# Nanobody variants against a cupin type-2 domain-containing protein

The target was a cupin type-2 domain-containing protein.

Target sequence: MDFIPVNETVKTPAERFTGDVYLTMIKTPEPPSRLVASLVRFTPGARTNWHSHAVGQTLHVTEGAGLVVNRDGQVIRMRAGDTVWTPPGEEHWHGGTNTNCMSHLAMLEGPEEGGDGTTWLEPVTDDQYRTAHDA

Starting nanobody, numbered sequentially along the chain: EVQLVESGGGVVQPGGSLRLSCAASGSDFSPNSMMWYRQAAGIERELIATISDDGKTTYVDSVKGRFTISRDNSENTMYLQMNSLRAEDTGLYYCAALRYTILNLGYYWGQGTLVTVSS

The two are predicted to dock like this:
Amino acid sequence: MDFIPVNETVKTPAERFTGDVYLTMIKTPEPPSRLVASLVRFTPGARTNWHSHAVGQTLHVTEGAGLVVNRDGQVIRMRAGDTVWTPPGEEHWHGGTNTNCMSHLAMLEGPEEGGDGTTWLEPVTDDQYRTAHDA
Amino acid sequence: EVQLVESGGGVVQPGGSLRLSCAASGSDFSPNSMMWYRQAAGIERELIATISDDGKTTYVDSVKGRFTISRDNSENTMYLQMNSLRAEDTGLYYCAALRYTILNLGYYWGQGTLVTVSS
Repeated sequence: MDFIPVNETVKTPAERFTGDVYLTMIKTPEPPSRLVASLVRFTPGARTNWHSHAVGQTLHVTEGAGLVVNRDGQVIRMRAGDTVWTPPGEEHWHGGTNTNCMSHLAMLEGPEEGGDGTTWLEPVTDDQYRTAHDA
Repeated sequence: EVQLVESGGGVVQPGGSLRLSCAASGSDFSPNSMMWYRQAAGIERELIATISDDGKTTYVDSVKGRFTISRDNSENTMYLQMNSLRAEDTGLYYCAALRYTILNLGYYWGQGTLVTVSS
């Protein structure tokens, strides 16, 4: 067994996120494991673009509160201790509330048959965010 | 686009040796880990050896001491030296590569190269 030192926190790129979002890689995949785990921190109003995961994604909130929204307009509100599963191929976005920071673990798996694990789509507009946030 | 191409498979006698190669190509492709898998007829693909970009290696027990994985980062090529081959080593050998970023995890496969160990 190995101790893994805390990795550097990096700012996520503006092409894929709105607002300020920071990511710390927790675990990189080591074959035969395909697991990736990261800690993602959102400032108020910050969120991902629309995206999907080939094998799905587990989100577990460690601090604060946030939301996950899919193309059908379903909104799941989550707070520290909550877990949300986004199934394979489901287009969604997630982020923090407009008033406070939110942190979550993101846990996802590389696809067994190969290819890219994440498909990034368009940004979430301020109107889309507000509509979901206030719903 | 990432492409992996295996070569070096063939027919060999028990106790013999083969060296497999896997060339990785693609603009800016620099895999974090590369792996060899094998698949015998009617059996699921099994991971047999891994090598990281810093040269750390792992092997399954069935190949330890007989197989050696190595990698040339300047040529983006991985090798599998297989010694003391047995009939049980017969199968289709795949290379695979793993590249991860903070935004994505990419896992890529070659098409396979056939190894037949027969007298």

Every structure and binding outcome described here was computed rather than measured.

## 1. Y107F

In the Y107F variant, the binder's predicted hold on the target was stronger than the starting design's. Tyr107, in CDR3, had made a main-chain hydrogen bond with target Gly115. Phe107 kept that bond and also lay against target Arg34, while binder Ser33 came into contact with target Pro31. Losing the hydroxyl may have let the ring settle more comfortably beside the arginine. This variant became the running best.

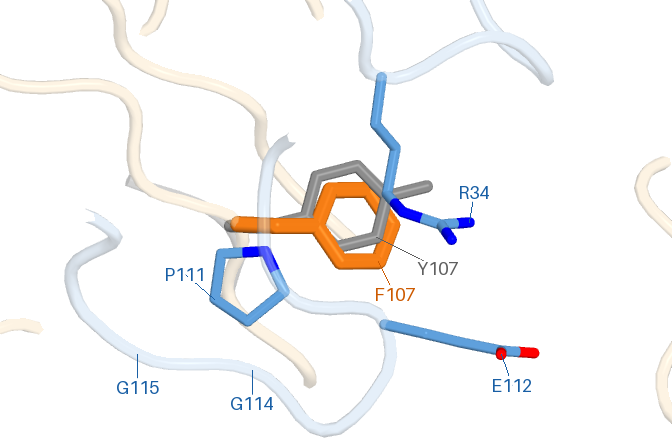
Y107F near target Arg34, Pro111 and Gly115, with the old side chain in gray, the new one in orange and the target's residues in blue. Each close-up shows one of several predicted models, with close polar atoms joined by dashes; the text follows the consensus of the predictions, so the two can differ.

## 2. K56F, L103Q and N104Y

The K56F, L103Q and N104Y mutant was expected to bind far less avidly than the running best. In CDR3, Leu103 had nestled among target Pro13, Arg16, Phe17 and Trp120, and Asn104 had hydrogen-bonded to the backbone of target Gly117 and Thr118. Lys56, in CDR2, had no consistent partner.

The variant could not be placed reliably on the target, so its contacts were unknown. Making the leucine polar and the asparagine bulky were both plausible causes, but their effects could not be separated.

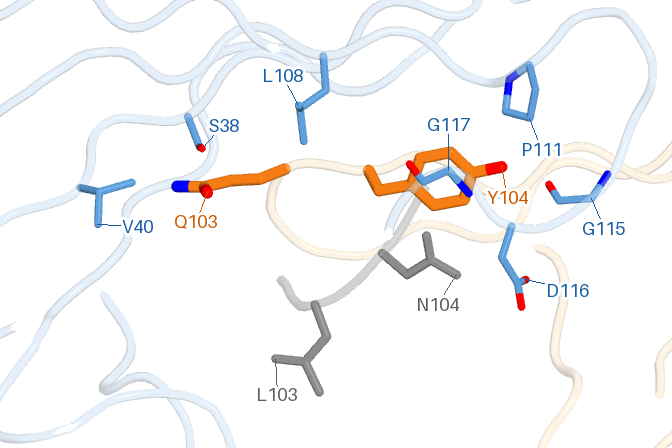
L103Q and N104Y laid onto the earlier design's pose, with target Leu108, Gly115, Asp116 and Gly117 among the residues drawn.

## 3. S33Y

The S33Y variant gained predicted affinity. Ser33, in the binder's CDR1, had touched only target Pro31, whereas tyrosine covered both Glu30 and Pro31. An aromatic face is a good partner for a proline ring, and the broader cover of this target loop probably explained the gain. S33Y joined Y107F in the running best.

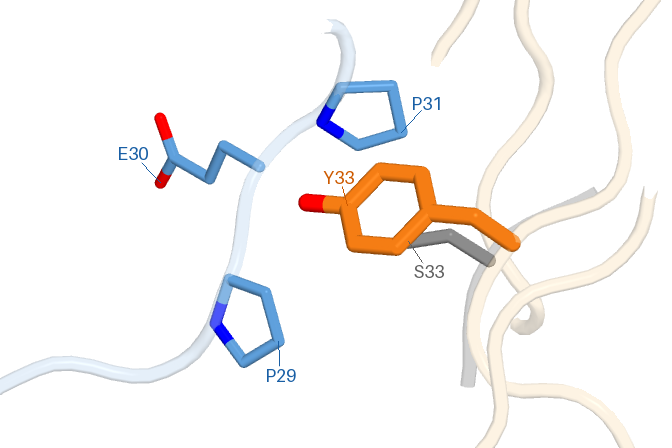
S33Y beside target Pro29, Glu30 and Pro31.

## 4. Y33V, L105V and G106H

With Y33V, L105V and G106H, the complex was predicted to form about as readily as with the running best. Binder Val33 held on to target Pro31 but lost Glu30. In CDR3, Val105 lost target Glu109 while keeping Val36, Gly110 and the main-chain bond with Gly117. Binder Gly106 had only grazed the target, and the histidine replacing it leaned on and hydrogen-bonded to target Asp116.

Binder Asn104 and Tyr108, however, gave up their own bonds to that aspartate. Gains and losses may have cancelled, and the running best stayed as it was.

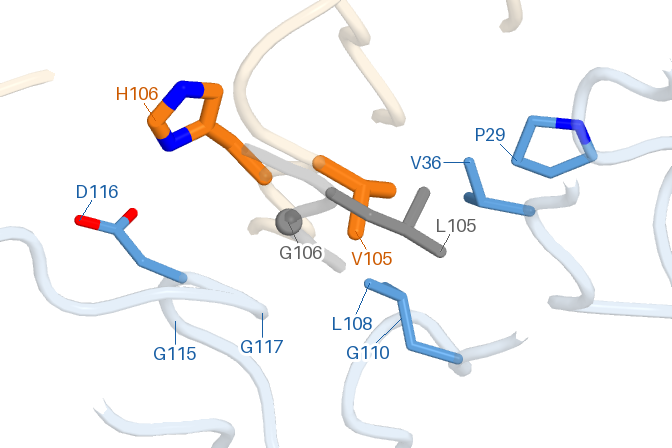
L105V and G106H with target Val36, Gly110, Asp116 and Gly117.

## 5. Y33V

With Y33V alone in place, the modelled binder bound worse than the running best. Valine again reached target Pro31 but not Glu30, and a new contact between binder Leu105 and target Pro29 did not compensate. A short, branched side chain apparently could not stand in for the ring, which suggested that the other two changes in variant 4 had together offset a loss here. Tyr33 was retained.

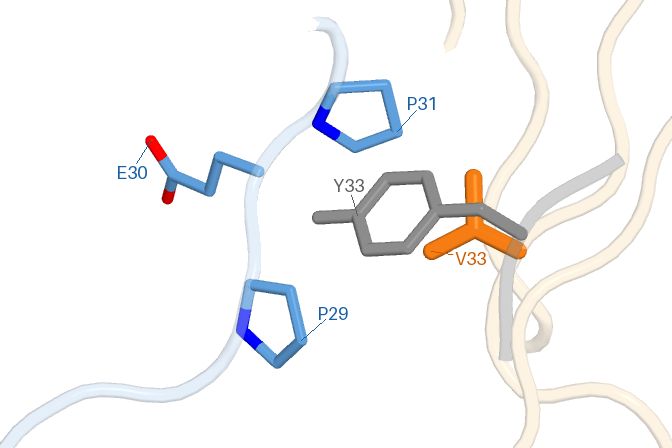
Y33V next to target Pro29, Glu30 and Pro31.

## 6. F107R

In the F107R variant, the binder's computed hold on the target was much weaker. Phe107 of CDR3 had rested against target Arg34 and Pro111. Arginine preserved the main-chain bond with target Gly115, but lost both of those contacts and brought a positive charge close to Arg34. Repulsion, added to the loss of the ring, was the likely cause. The change was dropped.

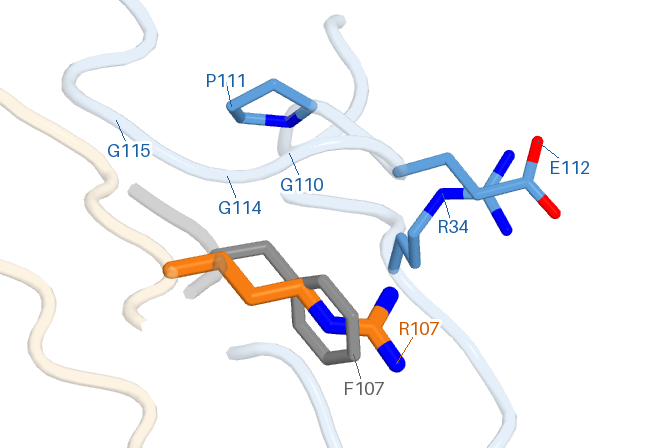
F107R with target Arg34, Pro111, Glu112 and Gly115.

## 7. I102L

The I102L mutant was predicted to bind less avidly than the running best. Either side chain at this CDR3 position touched target Val10 and Leu23, so the direct contacts did not explain the result. Further along the loop, Asn104 lost its hydrogen bond to target Asp116, and Phe107 came away from target Pro111. Moving the side chain's branch point may have shifted the loop. Ile102 stayed.

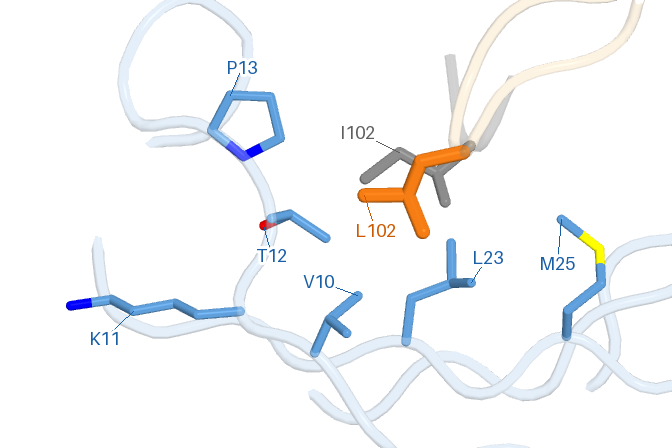
I102L among target Val10, Thr12, Leu23 and Met25.

## 8. L105F

The L105F variant lost predicted affinity. Leu105 of CDR3 had sat against target Val36, Glu109 and Gly110, with a main-chain bond to Gly117. Phenylalanine kept all of these and also reached target Pro29, Arg34 and Pro111. Meanwhile, binder Asn104 lost its bond to target Asp116, and binder Phe107 exchanged target Pro111 for Gly114. The larger ring seemed to win its contacts by crowding its neighbours, and it was not carried forward.

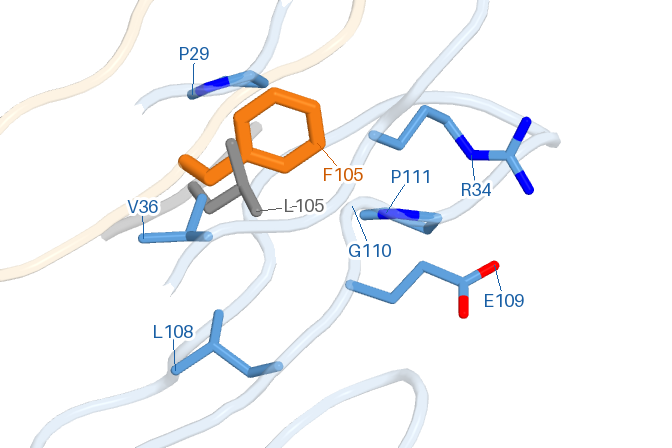
L105F surrounded by target Pro29, Arg34, Val36, Glu109, Gly110 and Pro111.

## 9. Y33W, Y100M and L103F

After Y33W, Y100M and L103F, the complex was expected to form far less readily. In CDR1, Trp33 still covered target Glu30 and Pro31 and added a hydrogen bond to the Pro29 backbone. In CDR3, Met100 kept target Met25 and Thr28 but traded Pro29 for Val36. Phe103 lost target Phe17 while gaining a backbone bond to Thr118, and its neighbour Ile102 lost target Val10.

A poorer fit along CDR3 may have outweighed the added hydrogen bonds, though no single change could be blamed. None was kept.

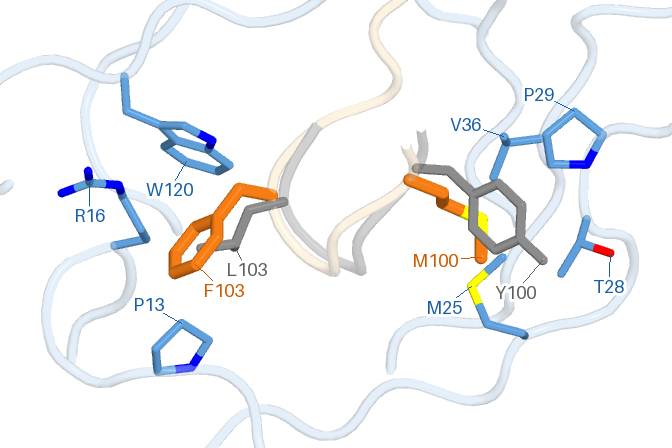
L103F and Y100M with target Pro13, Arg16, Met25, Thr28, Val36 and Trp120.

## 10. L98V

With L98V in place, the binder was predicted to bind worse than the running best. Leucine and valine at this CDR3 position both contacted target Pro29. Elsewhere, binder Leu105 picked up that same proline, and binder Phe107 lost target Pro111. The shorter side chain may have filled the space less well, but the contacts gave no clear explanation. Leu98 remained.

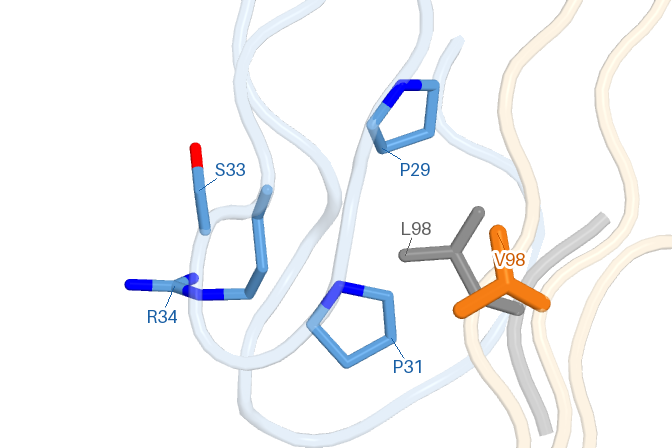
L98V near target Pro29, Pro31, Ser33 and Arg34.

## 11. L103W

In the L103W variant, the modelled grip on the target was far weaker. Tryptophan at this CDR3 position kept leucine's contacts with target Pro13, Arg16 and Phe17, and the backbone bond to Trp120, but no longer nestled against Trp120. Next door, binder Asn104 lost its hydrogen bonds to target Asp116 and the Gly117 backbone. The indole was probably too large for this site and displaced the adjoining stretch of loop. The running best kept its leucine.

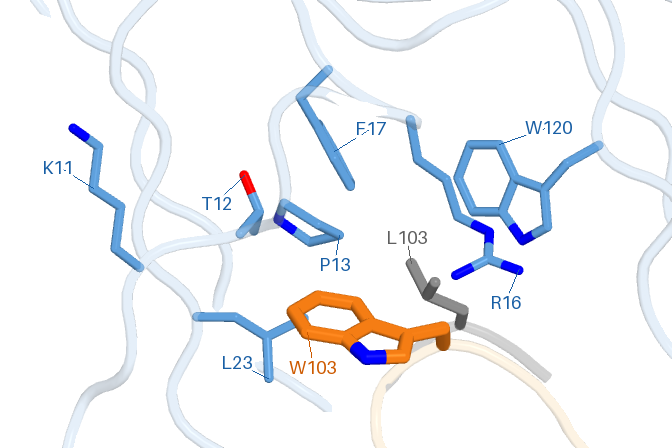
L103W among target Pro13, Arg16, Phe17 and Trp120.

## 12. Y33F

The Y33F mutant was expected to bind about as well as the running best. Phenylalanine in CDR1 covered target Glu30 and Pro31 just as tyrosine had. This implied that the ring did the work at this position and that the hydroxyl added little. With no clear advantage to the change, Tyr33 stayed.

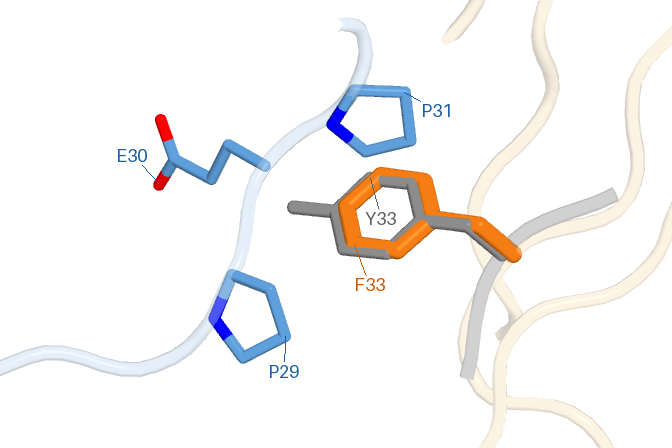
Y33F alongside target Pro29, Glu30 and Pro31.

## 13. Y33M

The Y33M variant lost a great deal of predicted affinity. Like valine, methionine at this CDR1 position touched target Pro31 but not Glu30. Binder Phe107 also lost target Pro111, while binder Leu105 gained target Pro29. Hydrophobicity alone seemed insufficient without a flat aromatic face, although the contacts did not clearly show why methionine cost more than valine. The change was set aside.

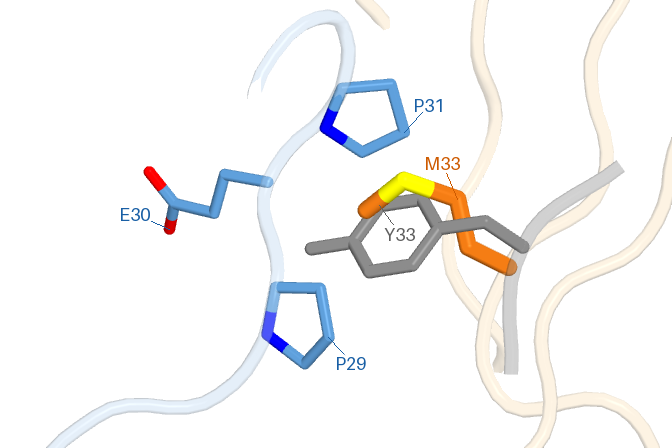
Y33M by target Pro29, Glu30 and Pro31.

## 14. M35Y

With M35Y, the complex was predicted to form much less readily. Met35, in CDR1, had lain against target Pro31, the same proline that binder Tyr33 covered. No dependable arrangement of the complex emerged for this variant, leaving no new contacts to inspect. There may simply have been no room for a rigid ring where the flexible methionine had fitted. Met35 was kept.

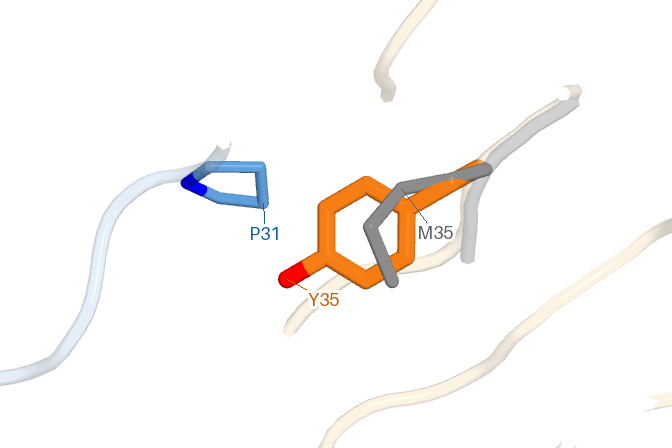
M35Y with target Pro31.

## 15. D54E, T58D and L105V

With D54E, T58D and L105V in place, the modelled binder bound better than the running best. Positions 54 and 58, in CDR2, had no lasting contact with the target before or after. In CDR3, Val105 matched leucine's contacts with target Val36, Glu109 and Gly110 and kept the main-chain bond with Gly117. Binder Phe107 lost target Pro111.

These contacts did not account for the gain, and none of the three changes was tested alone. All three were carried into the new running best.

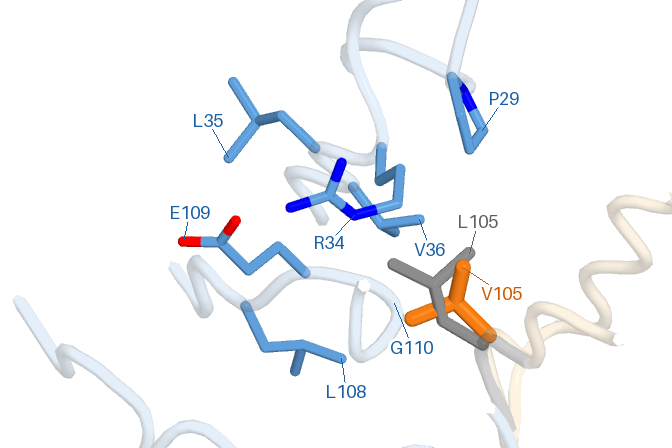
L105V with target Val36, Leu108, Glu109 and Gly110.

## 16. N104R

In the N104R variant, the binder's predicted hold was far weaker. Asn104 of CDR3 had hydrogen-bonded to target Asp116 and to the backbone of Gly117 and Thr118. Arginine formed a salt bridge with Asp116, but gave up those backbone bonds and came close to the like charge of target Arg16.

Its neighbours shifted too: binder Ile102 lost target Val10, and binder Leu103 left target Pro13 and Arg16, gaining Leu23 and a backbone bond to Thr118. The salt bridge apparently could not pay for the repulsion and disruption, and Asn104 stayed.

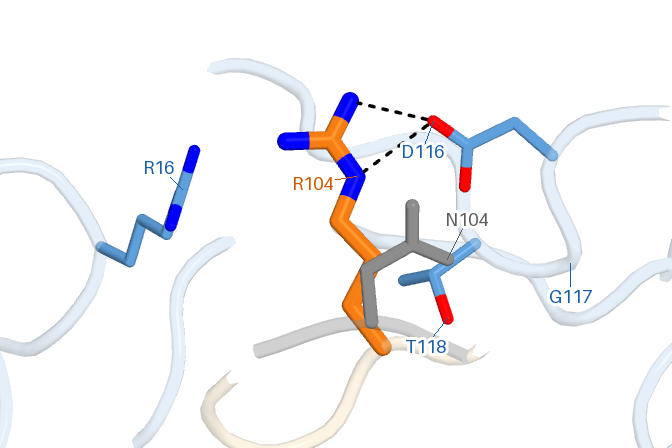
N104R near target Arg16, Asp116, Gly117 and Thr118.

## 17. Y100G

The Y100G mutant was expected to bind less avidly than the running best. Tyr100 of CDR3 had spread across target Met25, Thr28 and Pro29, whereas glycine only brushed target Pro29 and Val36. Removing the side chain presumably uncovered this patch and may also have made the loop more flexible. The change was not adopted.

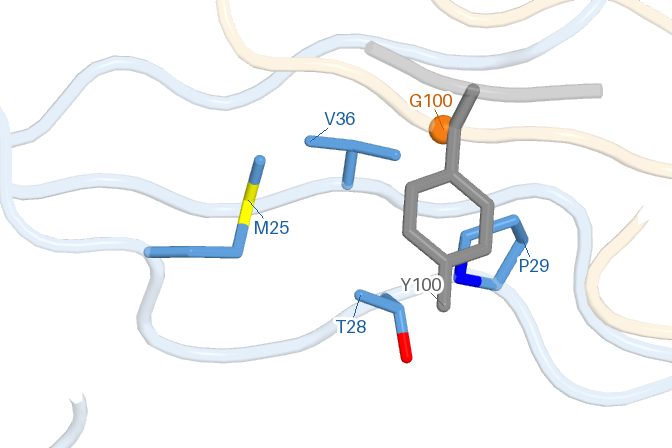
Y100G with target Met25, Thr28, Pro29 and Val36.

## The overall best design

Variant 15 was the overall best, carrying S33Y, D54E, T58D, L105V and Y107F. It was predicted to bind far better than the starting design, and its interface was modelled with confidence.

Final sequence: EVQLVESGGGVVQPGGSLRLSCAASGSDFSPNYMMWYRQAAGIERELIATISDEGKTDYVDSVKGRFTISRDNSENTMYLQMNSLRAEDTGLYYCAALRYTILNVGFYWGQGTLVTVSS

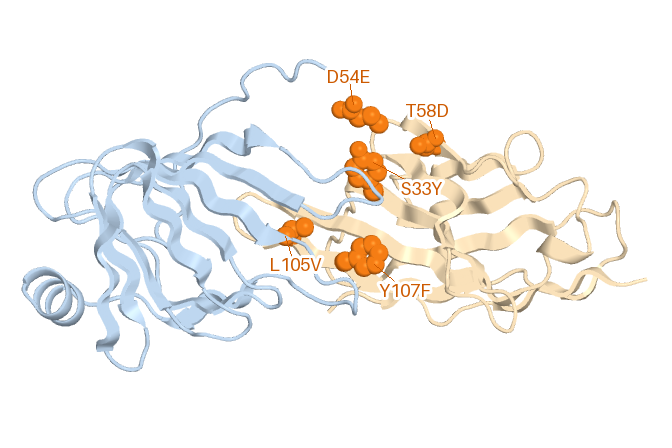
The whole final complex, with the target in pale blue, the binder in pale orange and the side chains that differ from the start as orange spheres.

## What this target wants from a binder

Around the target's proline-rich loop, from Pro29 to Pro32, the predictions favored an aromatic ring at binder position 33, with tyrosine and phenylalanine about equal. They also preferred binder Met35 to tyrosine, Leu98 to valine and Tyr100 to glycine. Binder Leu47 and Thr50 touched this loop too, but were never varied.

CDR3 carried most of the remaining interface. The models favored isoleucine at 102 against target Val10 and Leu23, and leucine at 103 among target Pro13, Arg16, Phe17 and Trp120. At 104 they favored a compact asparagine, able to bond to both target Asp116 and the adjoining backbone. Position 105 suited a modest aliphatic residue, valine or leucine, and 107 an uncharged phenylalanine beside target Arg34. The main chain at those two positions bonded to target Gly117 and Gly115, respectively.

The predictions argued against positive charge near target Arg16 or Arg34, against larger rings at binder positions 35, 103 and 105, and against giving up the rings at 33 and 100. Extra contacts, even a salt bridge, did not guarantee a gain: the models favored side chains that fitted their own site and left their neighbours' hydrogen bonds intact.